Scientist: The target is a bacterial FMN-binding flavin reductase domain protein.

Target sequence: MSAIDKLYGPVTIVTVNVEGKMNGITVAWATRVSWHPKIVAVSIGKTRYSRELLDKADKFAVCIMGKGGREVAEYFGTVSGRNVNKFEKISYELSKSGLPIPSGTIAYLECKKTNQVEAGDHIVYFGLVEEEKVLKNEPPLVFGEGQIL

Starting minibinder: SEEDDEYSEAVEERLLAEIRELNRQKAAAGVGPEYMFDENDYDGDLSLRVSVSYQKRLLERAEERNRQ

The two are predicted to dock like this:
């Protein structure tokens, strides 16, 4: 076990809607990085289909997953959205900005993408939080040491 | 062994080989294409262990349905 594996994170699904193409990717490397203005950062592997969509997107949602969303998070983190509309199998609602919020989400942030930087084999996307909503008052699922706890 | 090497290409190769076999078994059990893993085009940034665990559960459910 490495010391870096002790950096646990919330299980999130980062979602986009680019010209009607909806997708989401399960991410544990998401964090707040500023209080004023409120900014979050999400780290996405360079080879993922969602990275291609995020490069084009103006907005994204960070959907924090609760206990009831474990299998949803596993699905979004296993299957590519390139040739499959994941939201045909997973219930969702649309946010104020038209971003898909999958079933099992306990809170979400609607973000304006402001910039991105390369970090090794990942791209870090920064999002100015424009809207936020708590759907269910419970702790999130946590990822750490190679597993969803 | 002292192969506690989390970077190990060997560990990743073993997990990918397991996933390929799970894909074959899932297909034979009638799991639809919308649940198939494509190692060259997937959308996850968690450990492959999480995906393997999920796929084993999909297979188990499909096999259980087939016995009924």
């Amino acid at each position: 076990m490495s010391a870096i594996d002790k950096l646990y994170g919330p299980v999130t699904i980062v979602t986009v809607n680019v010209e009607g193409k909806m997708n989401g990717i399960t991410v544990a490397w998401a964090t707040r990085v500023s209080w004023h203005p409120k900014i979050v950062a999400v780290s996405i592997g360079k080879t993922r289909y969602s990275r291609e969509l995020l490069d084009k997107a103006d907005k994204f949602a960070v959907c924090i997953m609760g206990k009831g969303g474990r299998e949803v998070a596993e699905y979004f983190g296993t299957v590519s959205g390139r040739n499959v509309n994941k939201f045909e199998k997973i219930s969702y609602e649309l946010s104020k900005s038209g971003l898909p919020i999958p079933s099992g989400t306990i809170a979400y942030l609607e973000c304006k993408k402001t910039n991105q930087v390369e970090a090794g084999d990942h791209i870090v996307y920064f999002g100015l939080v424009e809207e936020e909503k708590v759907l269910k008052n419970e702790p999130p699922l946590v990822f750490g040491e190679g597993q969803i706890l | 062994s002292e192969e506690d090497d989390e970077y190990s290409e060997a560990v990743e190769e073993r997990l990918l080989a397991e996933i390929r076999e799970l894909n074959r078994q899932k297909a034979a059990a009638g799991v639809g294409p919308e649940y198939m893993f494509d190692e060259n085009d997937y959308d996850g940034d968690l450990s492959l262990r999480v995906s393997v665990s999920y796929q084993k559960r999909l297979l188990e459910r499909a096999e259980e349905r087939n016995r009924q």

Colleague: All structures and outcomes here are computed predictions, not laboratory measurements.

Scientist: What do the helix substitutions E9P, S51I and R61E do?

Colleague: They are computed to be neutral, so the starting design remains the incumbent, our best so far. Ile51 loses serine's hydrogen bond to target Thr78, and Glu61 loses the salt bridge to target Glu71. Position 9 has no steady contact. A new hydrogen bond from binder Ser47 to target Gly146 may compensate.

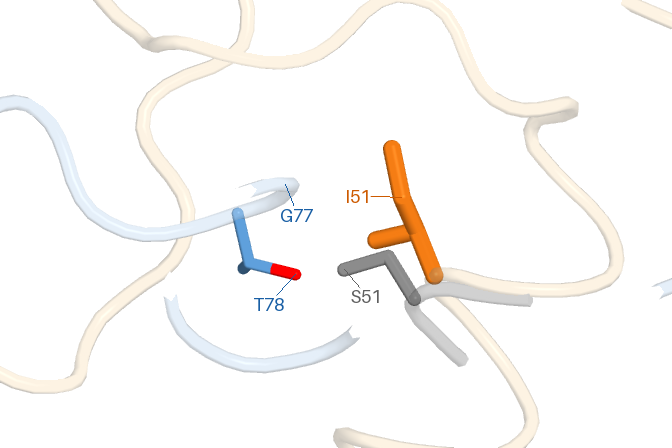
S51I beside target Gly77 and Thr78, with the old side chain gray, the new orange and target residues blue. Each close-up shows one of several predicted models, with close polar atoms joined by dashes; the description keeps to bonds found in a majority of the models.

Scientist: And E34Q, F37T and S47Y, in the loop between the helices?

Colleague: That step is computed to be unfavorable. Glu34 normally pairs with target Lys89, which neutral glutamine cannot do as a salt bridge, while Phe37 rests on target Thr78 and Ser47 on target Gly146. The variant has no reliable placement, so its contacts are unknown.

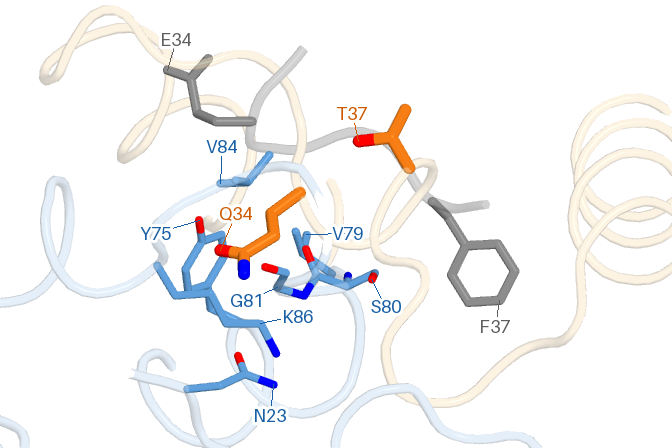
E34Q and F37T overlaid on the incumbent's pose, near target Tyr75, Val79 and Val84.

Scientist: How about D43G and L46D in that loop, with Y54L in helix 2?

Colleague: Together they are computed to be strongly unfavorable, leaving the binding mode uncertain. Glycine removes the carboxylate that engages target Asn23, Ser50 and Lys86. Asp46 puts charge where leucine meets nonpolar target Phe143 and Ile148, and Leu54 lacks the ring lying against target Tyr75. Any of these could contribute.

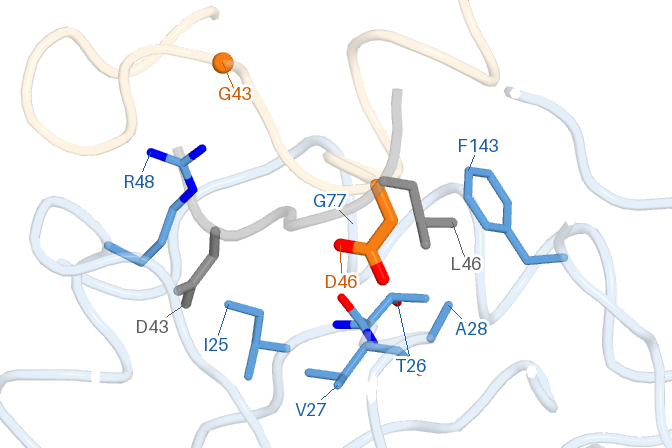
D43G and L46D overlaid on the incumbent's pose, near target Ile25, Thr26 and Phe143.

Scientist: What of the loop substitutions E34S, Y35R and D45R?

Colleague: The computed effect is strongly unfavorable, with no dependable pose. Binder Asp45 ordinarily forms a salt bridge with target Arg48 and a hydrogen bond with target His122, so arginine there plausibly brings repulsion. The other substitutions may disturb contacts with target Lys89 and Tyr75.

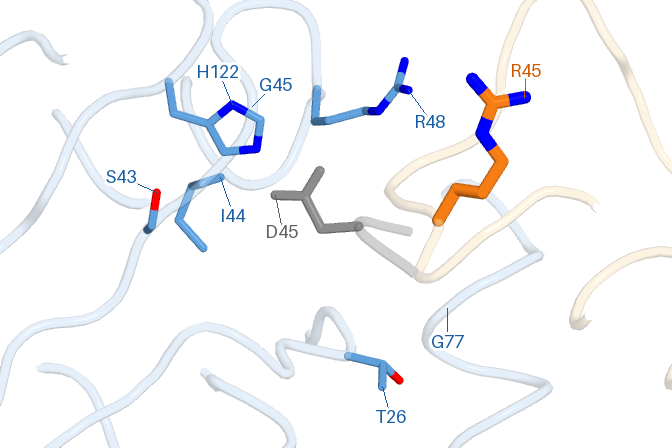
D45R near target Thr26, Arg48 and His122.

Scientist: Suppose we combine Y7S, near the N-terminus, with Y42P in the loop and S51I?

Colleague: This is computed to be strongly favorable and becomes the incumbent. Tyr42 hydrogen-bonds to target Arg48, whereas Pro42 rests against target Thr47 and makes a backbone hydrogen bond with target Tyr49. Binder Asp43 also gains a backbone hydrogen bond to target Lys86. Position 7 has no steady contact and Ile51 only grazes the target, so a better-seated loop is a likely, though unisolated, explanation.

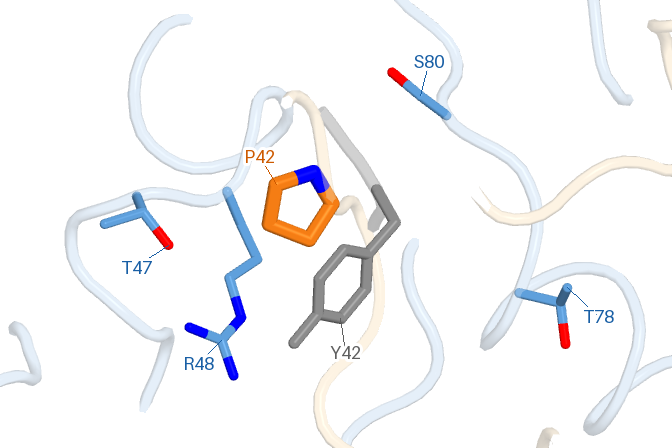
Y42P beside target Thr47 and Arg48.

Scientist: What happens with P42Y, plus I51T and S53A in helix 2?

Colleague: The combination is computed to be unfavorable. Tyr42 recovers its hydrogen bond to target Arg48, but the loop's backbone bonds to target Tyr49 and Lys86 disappear, suggesting that those matter more. Thr51 only brushes target Gly77, and position 53 stays out of contact.

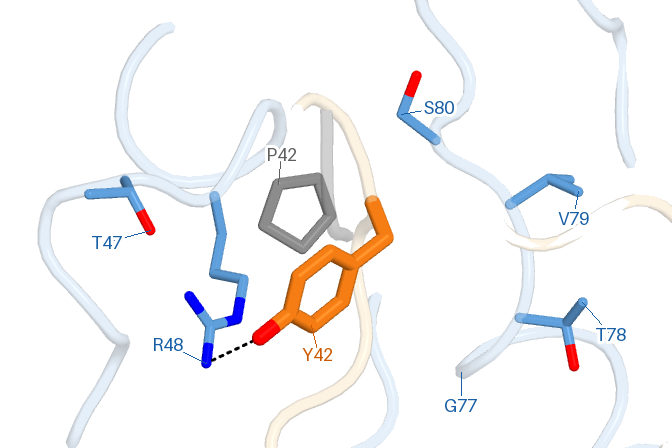
P42Y near target Thr47, Arg48 and Ser80.

Scientist: And D43E, D45S and I51E?

Colleague: These are computed to be unfavorable. The longer Glu43 keeps its main polar partners, and Glu51 gains a hydrogen bond to target Thr78. However, Ser45 loses the salt bridge to target Arg48, and its backbone bond switches from target Thr26 to Gly77. Binder Pro42 also loses its bond to target Tyr49, suggesting a displaced loop.

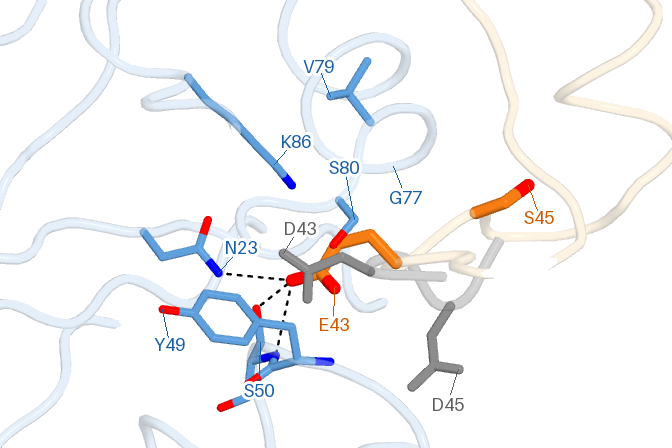
D43E and D45S among target Asn23, Ser50, Gly77 and Lys86.

Scientist: Where do F37I and P42D lead, with R57Y in helix 2?

Colleague: To a strongly unfavorable computed outcome, without a trustworthy pose. Tyr57 cannot keep arginine's salt bridge to target Glu74, Ile37 removes the ring against target Thr78, and Asp42 adds charge where proline meets target Thr47. Their effects cannot be separated.

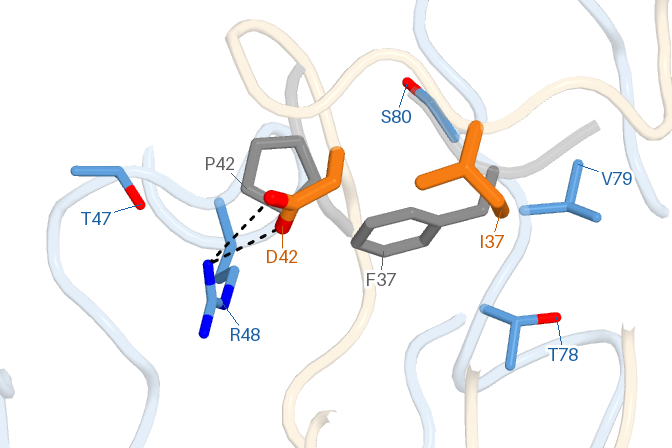
P42D and F37I near target Thr47, Arg48 and Thr78.

Scientist: What about E34I, F37M and Y54R?

Colleague: This step is computed to be strongly unfavorable, and the binder's placement is unresolved. It removes the charge paired with target Lys89 and both rings touching target Thr78. Flexible methionine and arginine may replace those flat surfaces poorly.

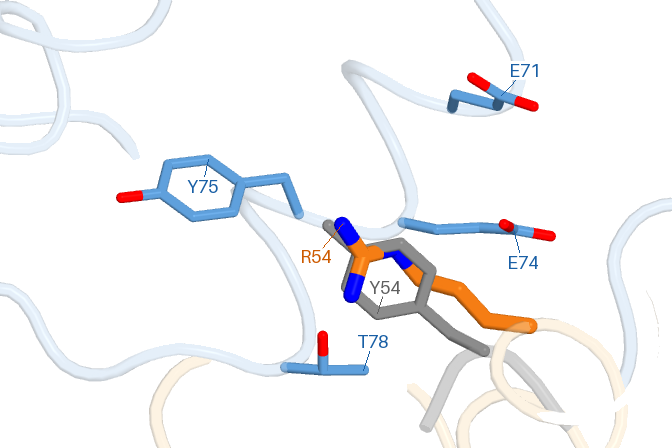
Y54R beside target Glu71, Glu74, Tyr75 and Thr78.

Scientist: How do the loop substitutions D41Q and D43S fare?

Colleague: They are computed to be unfavorable. Salt bridges to target Arg82 and Lys86 give way to hydrogen bonds. Short Ser43 also leaves target Asn23 and Ser50 for the backbone of target Phe76 and Val79. Acids seem better suited to these positively charged neighbors.

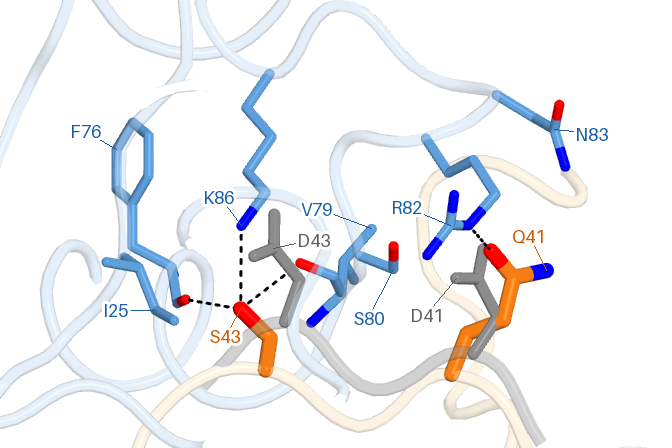
D43S and D41Q near target Phe76, Val79, Arg82 and Lys86.

Scientist: And E12Q and Q25R in helix 1, with P42Y?

Colleague: The computed result is unfavorable. Neither helix position has steady target contact, while Tyr42 again gains a hydrogen bond to target Arg48 and forfeits the one to target Tyr49. Seeing this with different accompanying substitutions strengthens the case against tyrosine.

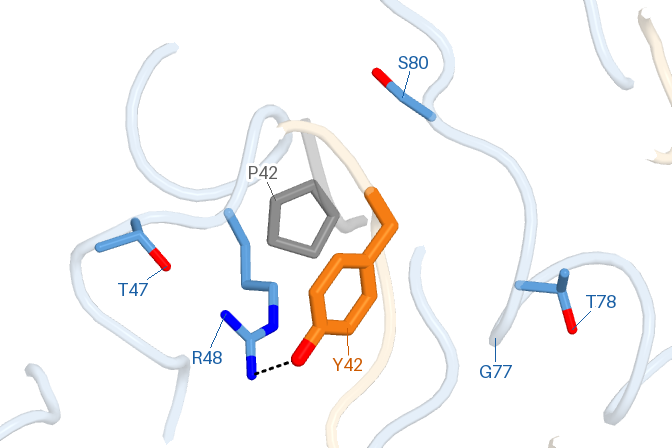
P42Y beside target Thr47 and Arg48.

Scientist: What comes of F37Y, G44L and L46Q, all in the loop?

Colleague: They are computed to be strongly unfavorable, and no convincing pose emerges. The incumbent's Gly44 bonds through its backbone to target Arg48, in a shape leucine may not tolerate. Gln46 adds polarity where leucine meets target Phe143, and Tyr37 adds a hydroxyl to the ring facing target Thr78.

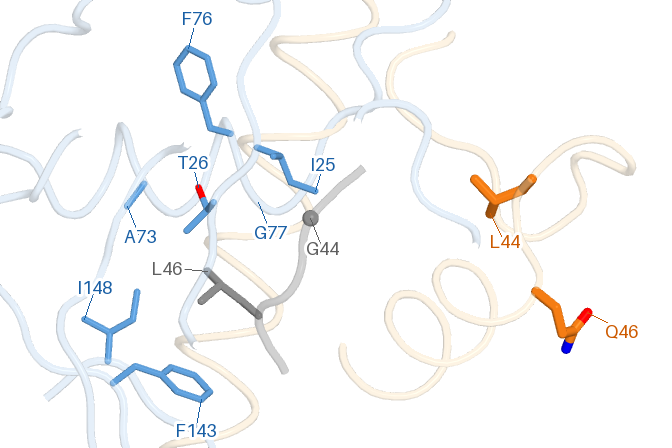
G44L and L46Q overlaid on the incumbent's pose, near target Ile25, Thr26 and Phe143.

Scientist: How about S1G at the N-terminus, with E9P and P42M?

Colleague: This set is computed to be favorable and becomes the incumbent. Met42 keeps the backbone bond to target Tyr49 while leaning on target Arg48 instead of Thr47, so that bond does not require proline. Gly1 grazes target Met1, Pro9 has no steady contact, and binder Ser47 gains contact with target Phe143. Methionine's packing may help, but it is not tested alone.

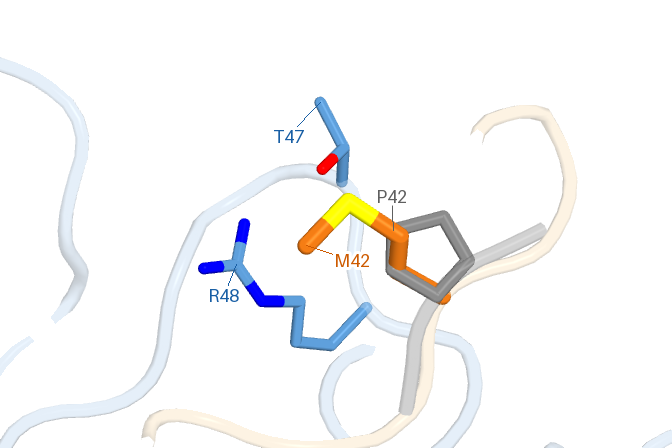
P42M beside target Thr47 and Arg48.

Scientist: And Y54L with R61M, both in helix 2?

Colleague: The pair is computed to be strongly unfavorable, with no reliable arrangement. The incumbent's Tyr54 spreads across target Glu71, Glu74, Tyr75 and Thr78, which leucine probably covers less well. Uncharged Met61 cannot form the salt bridge to target Glu71. That bridge is also lost in the neutral first step, so suspicion falls mainly on Y54L.

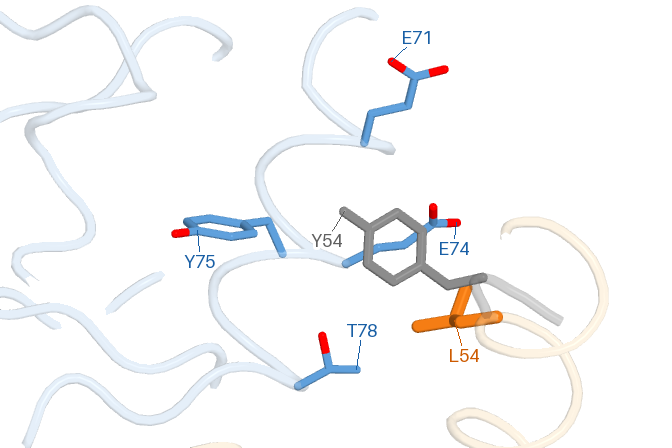
Y54L beside target Glu71, Glu74, Tyr75 and Thr78.

Scientist: What does G1S do, with K26M in helix 1?

Colleague: The step is computed to be favorable, and both substitutions join the incumbent. Ser1 forms a backbone hydrogen bond with target Met1, which glycine only brushes, and binder Tyr35 gains contact with target Val79. Position 26 has no steady contact, and binder Asp5 now approaches the like-charged target Asp5, so the contacts explain the gain only partly.

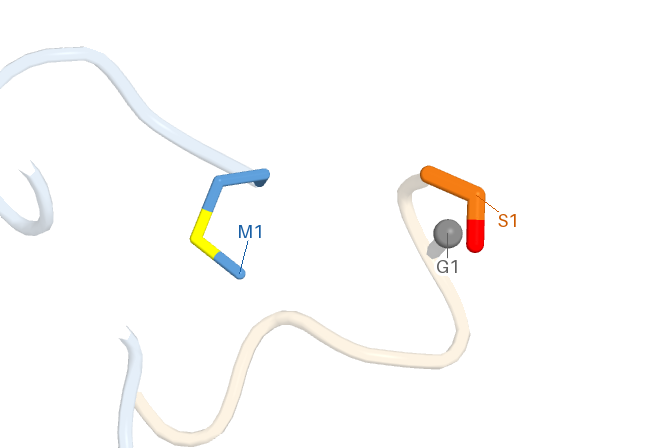
G1S beside target Met1.

Scientist: And E2D near the N-terminus, with R57L?

Colleague: They are computed to be neutral, so the incumbent stays. Either acid at position 2 merely skims target Met1. Leu57 exchanges the salt bridge to target Glu74 for a faint contact with target Glu71, suggesting that this bridge is dispensable.

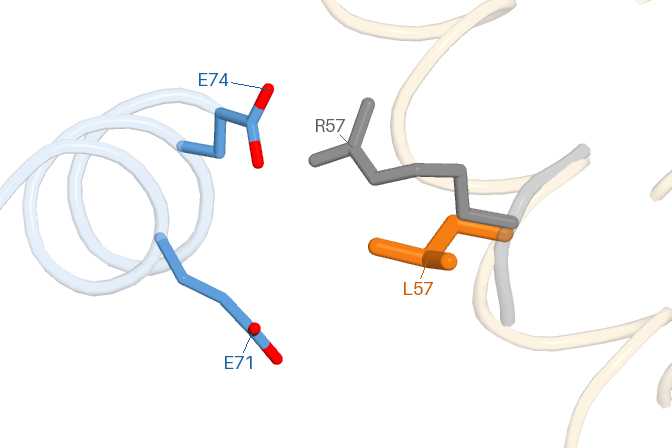
R57L near target Glu71 and Glu74.

Scientist: Which design is best overall?

Colleague: The incumbent, carrying Y7S, E9P, K26M, Y42M and S51I. It is computed to be far more favorable than the start, with a confidently predicted interface.

Final sequence: SEEDDESSPAVEERLLAEIRELNRQMAAAGVGPEYMFDENDMDGDLSLRVIVSYQKRLLERAEERNRQ

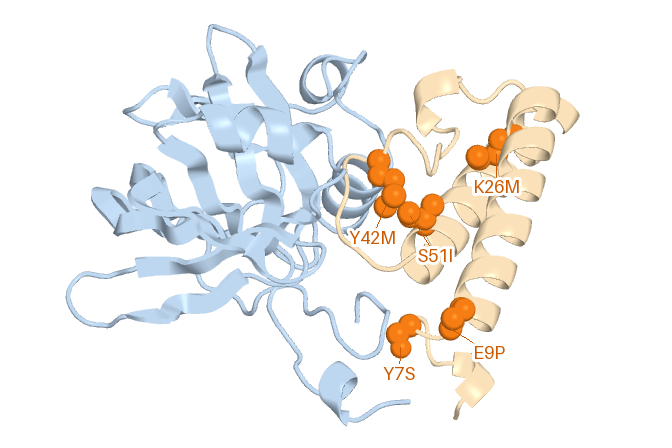
The final complex, with the target pale blue, the binder pale orange and side chains differing from the start as orange spheres.

Scientist: So what does this target want from a binder?

Colleague: The predictions favor an acidic loop, with binder Asp41, Asp43 and Asp45 facing target Arg82, Lys86 and Arg48 respectively, and binder Glu34 facing target Lys89. At binder position 42, they prefer methionine or proline to tyrosine, apparently allowing a backbone bond to target Tyr49. They also favor retaining the binder's small Gly44, nonpolar Leu46 against target Phe143, and aromatic Tyr54 against target Tyr75 and Thr78. The salt bridges from binder Arg57 and Arg61 look less important.

Because substitutions come in groups, these assignments are inferences. Still, the predictions argue against removing the loop's negative charges, enlarging position 44, making position 46 polar, or replacing the binder's aromatic residues at 35, 37 and 54.